# Designing a minibinder against flagellar FliJ

The target was the flagellar FliJ protein from Mizugakiibacter.

Target sequence: MSRRADSMGKAAELAGERAGSAGRRLAEQQRLLASGEAQLRELEHFRDEYAGTLQGGVDVRALLNHRQFLQRINEAIEHQRGVVQRQREALEQERIRWLAARSRAKALESVARRFQDADRRADERREQAQADERTQRPPAAPWSDEDG

Starting binder sequence: DKKIKEKKEIIVKKLKEVMEEFEKNMSDFSEEHSKLVKRLLKLIFVFMKELEDNDDDPEDKEDALEKLEIMAALVKEVKEIIKEKEKK

Predicted complex (target, then binder):
């Protein structure tokens, strides 16, 4: 195997590992976004349910206390919306990085395969030439191989 | 990170206290109040899981502190609901 084919094979392996690492980071970011979106949905659903409960006839003192809590929940929702937006942006960045890494790995694998195929064909021609030489070559006489 | 760990420990301790109190008095709660407490506890656990999954990114540190403040408010509201039920 030529030095060029061996070096290109190692480069393709390294690029494949980087694409794999980028894929794992992308999957992790997808999980984080899904979690953040689930948290936002739970907060929004709770907020609506809690507000409906307050309209259902609690006493005035309890109502005032729960209105302060409701305002805090609204603040949490706005904060979580910001978190989700940042997670969406991070996911897009990881997707872009993954696509680039995958494209590079595919390109290097294609080049590495071409060098490996060329080496294989060169070996096959060499083996055929050796086989042809052997079939036309008379058996060596014992006296012709000995040097002293 | 030390500040976050300290706040988390405080919240976990308070969470255990309110969960024990809720379980102790569960049969005394109306369906409406039981539902609210269970929803609040679910929110607290969802935020707790996210804190455990977060990296040490500096932006994550500020988000973690904000989520700890939210969790503290949620625990406090559980305590208030339990307190209102016990007086009824």
């Amino acid at each position: 195997m030529s030095r060029r084919a061996d070096s290109m094979g190692k480069a393709a392996e390294l690029a494949g590992e980087r694409a794999g690492s980028a894929g794992r980071r992308l999957a992790e970011q997808q999980r984080l976004l899904a979690s953040g979106e689930a948290q936002l949905r739970e907060l929004e659903h709770f907020r609506d349910e809690y507000a409906g409960t307050l309209q259902g006839g609690v006493d005035v003192r309890a109502l005032l206390n729960h209105r302060q809590f409701l305002q805090r929940i609204n603040e949490a929702i706005e904060h979580q919306r910001g978190v989700v937006q940042r997670q969406r942006e991070a996911l897009e960045q990881e997707r872009i990085r993954w696509l680039a890494a995958r494209s590079r790995a595919k390109a290097l694998e294609s080049v590495a395969r071409r060098f490996q195929d060329a080496d294989r064909r060169a070996d096959e021609r060499r083996e055929q030439a050796q086989a042809d030489e052997r079939t036309q070559r008379p058996p060596a006489a014992p006296w012709s191989d000995e040097d002293g | 990170d030390k500040k976050i760990k300290e706040k988390k420990e405080i919240i976990v301790k308070k969470l255990k206290e309110v969960m024990e109190e809720f379980e102790k008095n569960m049969s005394d709660f109306s369906e409406e109040h039981s539902k609210l407490v269970k929803r609040l506890l679910k929110l607290i656990f969802v935020f707790m899981k996210e804190l455990e999954d977060n990296d040490d990114d500096p932006e994550d540190k500020e988000d973690a502190l904000e989520k700890l403040e939210i969790m503290a408010a949620l625990v406090k509201e559980v305590k208030e609901i339990i307190k209102e039920k016990e007086k009824k």

All structures and binding effects described here were computed, and none was measured in a laboratory.

## Contacts along the binder's second and third helices

The first mutant combined Glu32Ala and Glu66Pro. The binder's Glu32, in helix 2, had rested against target Thr53, while its Glu66, in helix 3, had formed a salt bridge with target Arg72 and leaned on His79. Predicted binding decreased relative to the starting design. No reliable pose emerged. Proline may have disturbed the helix as well as removing a charge pair, but the two substitutions could not be judged separately.

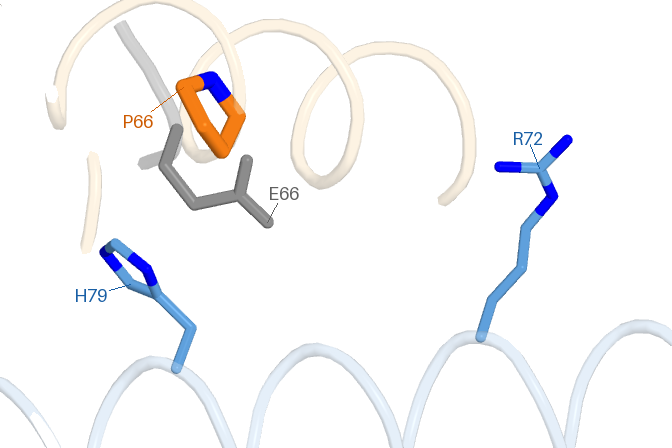
Glu66Pro near target Arg72 and His79, with the old side chain in gray, the new one in orange and the target's residues in blue. Each close-up shows one of several predicted models, with close polar atoms joined by dashes; the text follows the consensus of the predictions, so the two can differ.

Next came Arg39Trp with Ala73Met. Arg39 had lain against target Phe46 and paired with Glu49, whereas Ala73 had only grazed target Phe69 and Arg72. When this pair was modeled, the complex was destabilized and its geometry became uncertain. The lost charge or the added bulk could have been responsible.

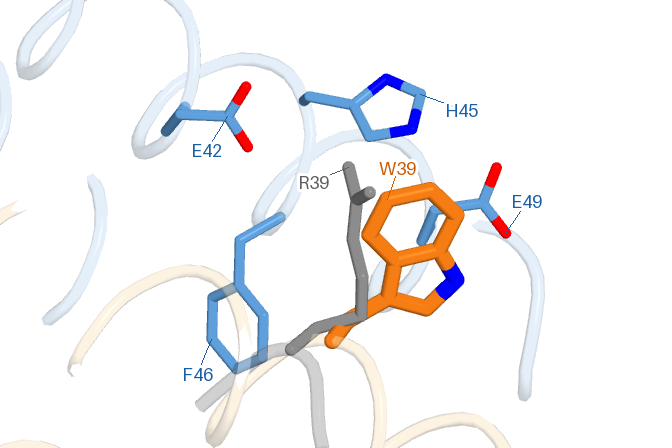
Arg39Trp near target Glu42, His45, Phe46 and Glu49.

Lys42Arg changed a binder lysine that formed a salt bridge with the target's Glu42. Relative to the starting design, it was predicted to strongly disfavor complex formation. The mutant could not be placed with confidence. Since the positive charge was retained, arginine's larger, flatter tip may have been the difficulty.

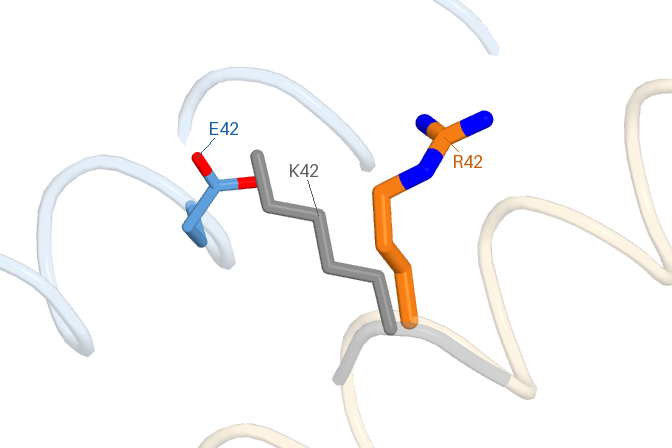
Lys42Arg beside target Glu42.

We then examined Glu84Thr, late in helix 3, where the glutamate had hydrogen-bonded to target His66. Predicted binding was diminished, and no dependable arrangement was found. Threonine was perhaps too short to reach the histidine.

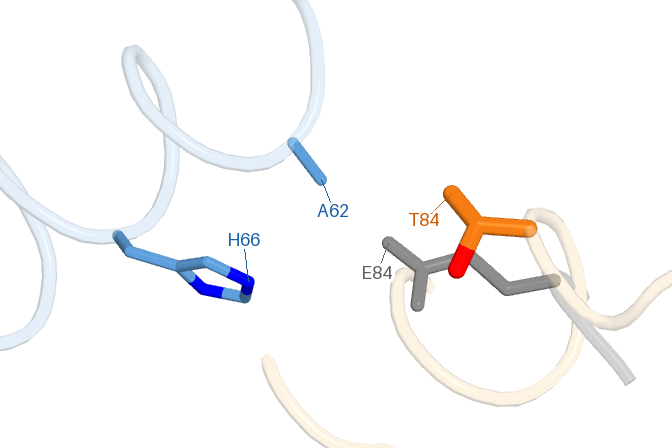
Glu84Thr near target Ala62 and His66.

## Around the target's Phe46 and Phe69

Leu43Ile altered a helix 2 leucine nestled against target Glu42 and Phe46. This binder was expected to bind less avidly than the starting design. Its position on the target was unresolved. Isoleucine is just as hydrophobic but branches closer to the backbone, so shape probably mattered here.

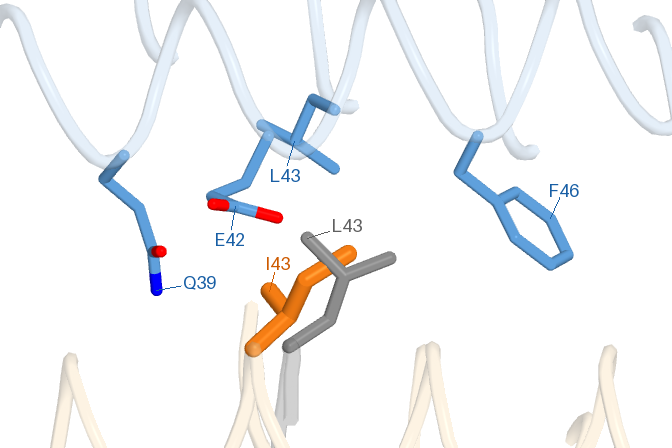
Leu43Ile among target Gln39, Glu42, Leu43 and Phe46.

Arg39Ile and Glu84Met were tried together, replacing the arginine that met target Phe46 and Glu49 and the glutamate bonded to target His66. The computed change in binding was a large decrease. No trustworthy pose remained. Neither nonpolar replacement could reproduce the old polar interaction, which may explain the loss.

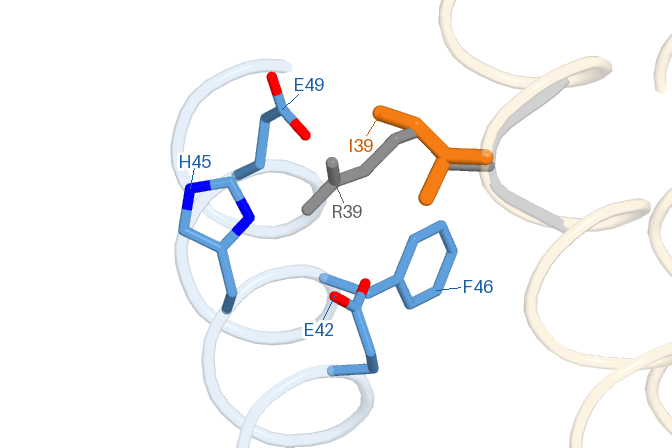
Arg39Ile, with the mutant laid onto the earlier design's pose, near target Glu42, His45, Phe46 and Glu49.

Leu74Glu replaced a helix 3 leucine that sat against target Phe69. In the model, the complex was greatly destabilized, with no settled binding mode. Pressing a carboxylate against a hydrophobic surface costs it its surrounding water, a likely penalty here.

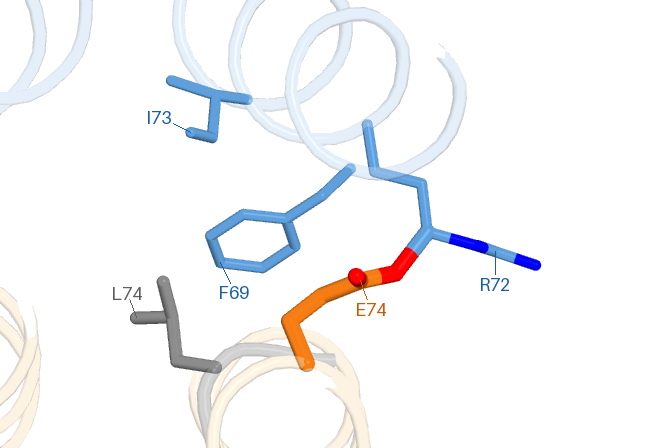
Leu74Glu near target Phe69, Arg72 and Ile73.

The next mutant paired Arg39Asn with Glu77Val. Arg39 had engaged target Phe46 and Glu49, and Glu77 had hydrogen-bonded to target Tyr50 and His66 while touching Phe69. Compared with the starting design, the pair appeared in the calculations to strongly disfavor the complex. The docking was uncertain. Both replacements were shorter and uncharged, and either may have left its partners out of reach.

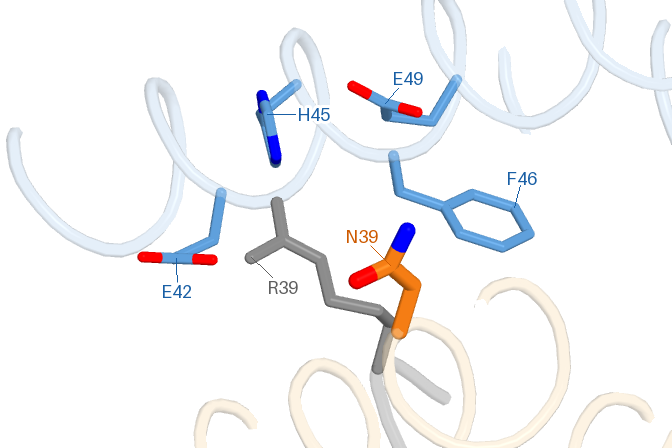
Arg39Asn near target Glu42, His45, Phe46 and Glu49.

## Polar contacts on both helices

Here we examined Lys35Ser with Lys42His. These binder lysines had formed salt bridges with target Glu49 and Glu42, respectively. Predicted binding was essentially unaffected, and the starting design was retained. Ser35 made no lasting contact, and His42 just brushed target Glu42. Both bridges therefore seemed dispensable, suggesting that arginine's earlier effect at position 42 involved more than a disrupted charge pair.

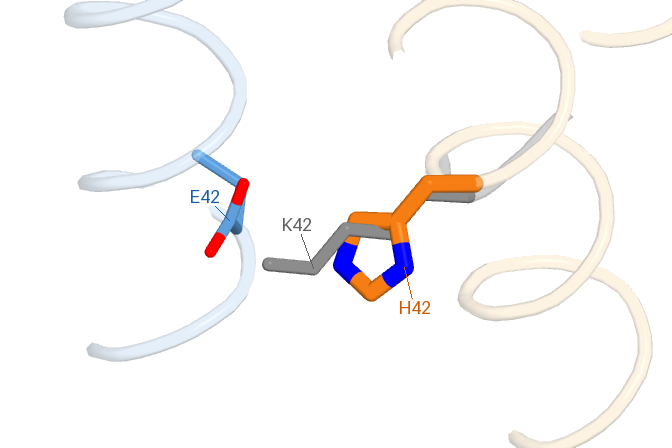
Lys42His beside target Glu42.

Glu32Gln came with Asp63Glu. Glu32 had touched target Thr53, and Asp63, in helix 3, had paired with target Arg86. This mutant was expected to bind far less avidly than the starting design. It gave no convincing pose, and the old contacts did not explain so large an effect from such conservative substitutions.

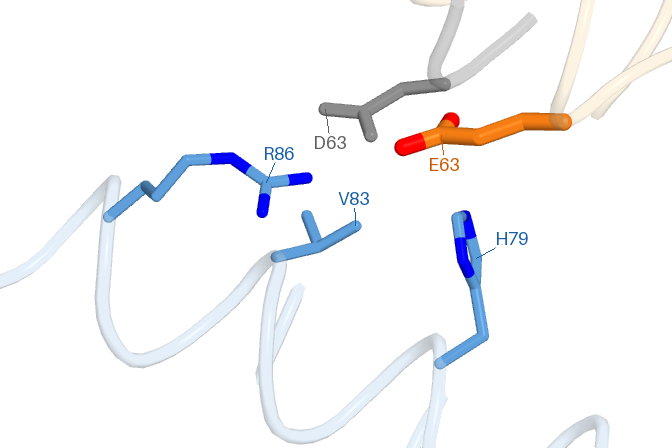
Asp63Glu near target His79, Val83 and Arg86.

Glu77Ile changed only the glutamate that contacted target Tyr50, His66 and Phe69. The predicted effect on binding was a decrease. The binder's placement was unclear. Isoleucine could suit an aromatic neighborhood but cannot accept side-chain hydrogen bonds, so those bonds were probably valuable.

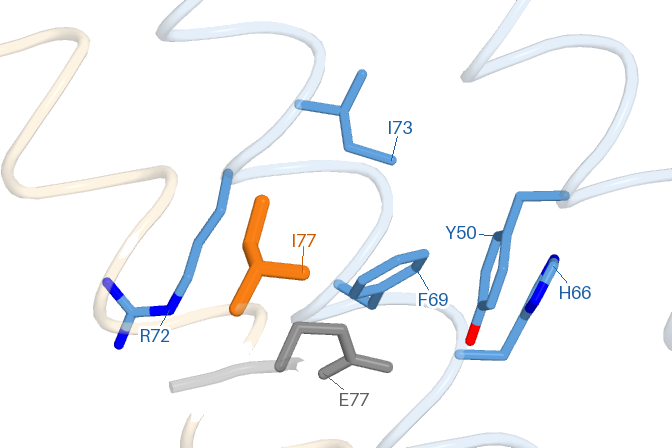
Glu77Ile among target Tyr50, His66, Phe69, Arg72 and Ile73.

## The third helix and the binder's tail

Asp60Leu, in helix 3, was combined with Lys88Asn, at the binder's C-terminus. Neither original residue had maintained contact with the target. When the pair was modeled, the complex was greatly stabilized, and this became the best design so far, carrying both substitutions forward.

Leu60 only skimmed target Leu32, and Asn88 had no persistent partner, but the pose shifted. Binder Leu36 now met target Glu49, Val46 met target Ala38, and Lys67 hydrogen-bonded to target Gln80. The binder's Arg39 and Glu66 lost their salt bridges, and its Leu40 left target Phe69. The gain may have come from this reseating, since the direct contacts explained little, and neither substitution could be credited alone.

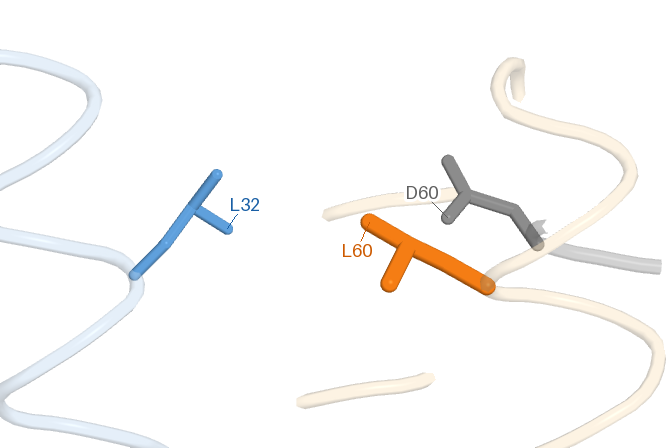
Asp60Leu near target Leu32, with the earlier binder laid onto the mutant's pose.

On that background came Lys42Arg with Glu77Lys. Lys42 had been resting on target Glu42, while Glu77 had hydrogen-bonded to target Tyr50 and Asn65 and lain against Tyr50 and Phe69. Relative to the best design so far, the pair was predicted to strongly disfavor complex formation.

Arg42 added a salt bridge to target Glu42, but Lys77 kept only the Phe69 contact. Elsewhere, binder Arg39 and Asp63 regained salt bridges, while Leu36 and Val46 lost their recent contacts and Arg39 lost a hydrogen bond to target His45. Both positions had already proved sensitive, so both substitutions may have contributed.

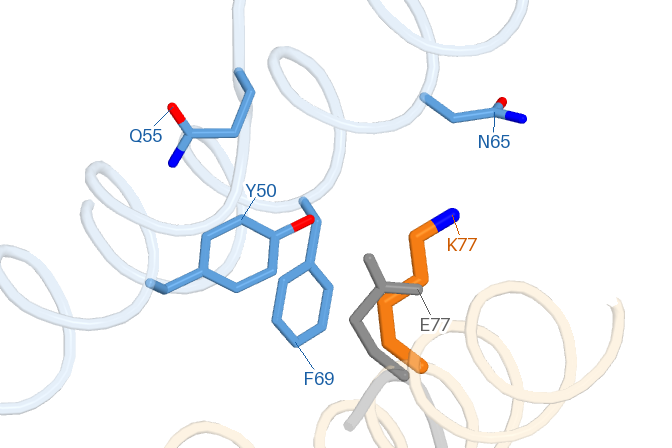
Glu77Lys near target Tyr50, Gln55, Asn65 and Phe69.

We next examined Glu32Leu with Lys67Leu. Glu32 had touched target Thr53, and Lys67 had hydrogen-bonded to target Gln39 and Gln80. Predicted binding was sharply diminished against the best design so far. No credible pose was obtained. Leucine could not supply the lysine's hydrogen bonds, although position 32 might equally have been responsible.

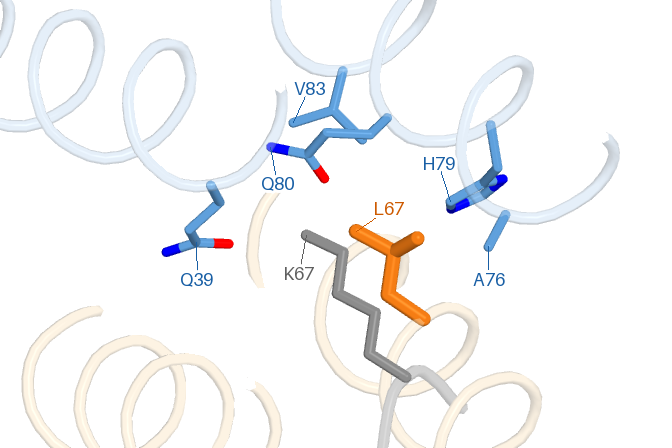
Lys67Leu near target Gln39, Ala76, His79, Gln80 and Val83.

## The hydrophobic face of the third helix

Ile70Phe replaced an isoleucine that by then made only glancing contact with target Ala76. This binder was expected to bind more avidly than the best design so far, and the substitution was carried forward.

Phe70 settled against target Ile73 and Ala76, and binder Val46 gained contact with target Glu42. Hydrogen bonds from binder Glu50, Asp63 and Lys67 to target Ser35, His79 and Gln80, respectively, disappeared. The ring probably filled an underused hydrophobic space well enough to outweigh them.

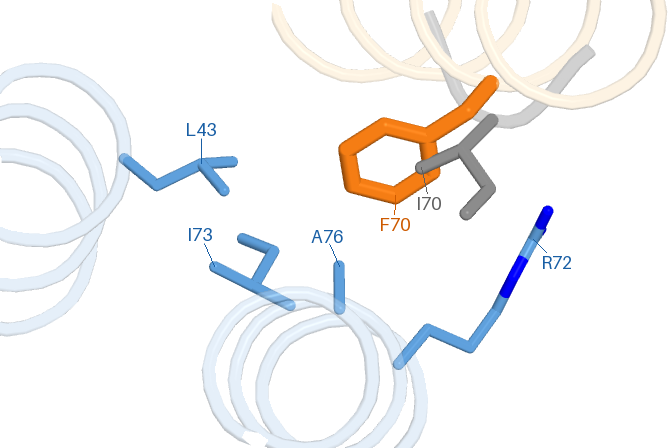
Ile70Phe among target Leu43, Arg72, Ile73 and Ala76.

Val78Trp enlarged a valine that lay against target Phe46. The computed change in binding, relative to the best design so far, was a large decrease. Trp78 contacted target Tyr50 and Phe69 instead. Binder Lys35 and Arg39 gained salt bridges, but Val46 lost target Ala38 and Glu42, and Glu50 lost target Gln39. The bulky ring may have levered helix 2 out of its close fit.

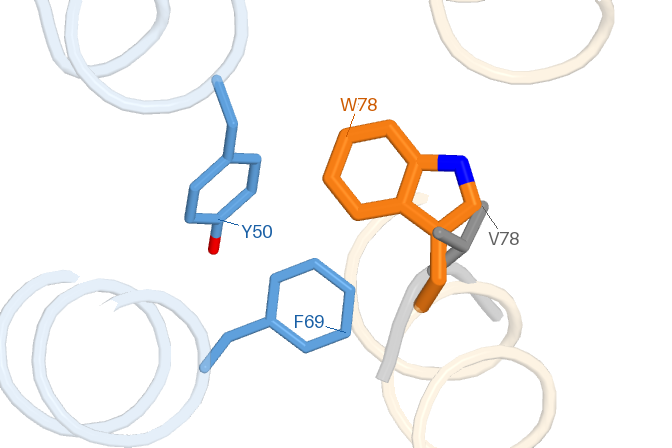
Val78Trp near target Tyr50 and Phe69, with the earlier binder laid onto the mutant's pose.

## What FliJ asks of a binder

The best design overall carried Asp60Leu, Ile70Phe and Lys88Asn. It was predicted to bind far better than the starting design, with a confidently modeled interface.

Final binder sequence: DKKIKEKKEIIVKKLKEVMEEFEKNMSDFSEEHSKLVKRLLKLIFVFMKELEDNDDDPELKEDALEKLEFMAALVKEVKEIIKEKEKN

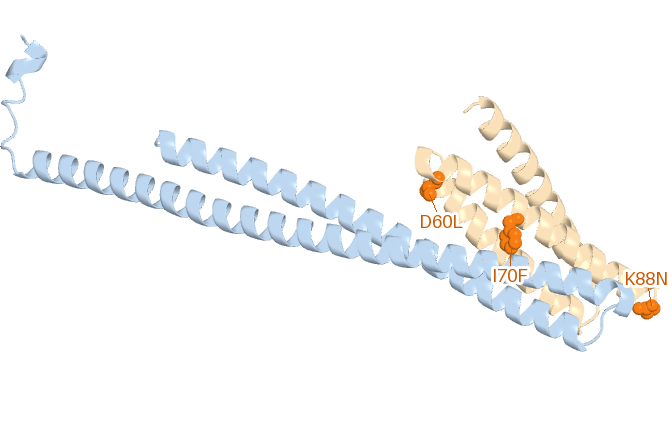
The whole final complex, with the target in pale blue, the binder in pale orange and the side chains that differ from the start as orange spheres.

The predictions favored a closely fitted hydrophobic face over the target's Leu43, Phe46, Tyr50, Phe69, Ile73 and Ala76. Binder Leu36, Leu40, Leu43, Phe47, Ala73, Leu74, Val78 and Ile81 supplied much of it, with Val46 alongside. Size and shape mattered: phenylalanine suited position 70, leucine suited 43 and 74, and the small valine suited 78. Leu60 and Asn88 were favored as a pair, for unclear reasons.

Around that face, the models favored glutamate at binder position 77, bonding to target Tyr50 and His66, and at 84, also reaching His66. Keeping the binder's Glu32, Arg39 and Lys67 looked prudent, though they were only changed in pairs. Extra salt bridges did not ensure better predicted binding, and those of binder Lys35 and Lys42 appeared expendable.

The predictions argued against arginine at binder position 42, isoleucine at 43, a negative charge at 74, tryptophan at 78, and giving up the long hydrogen-bond acceptors at 77 and 84.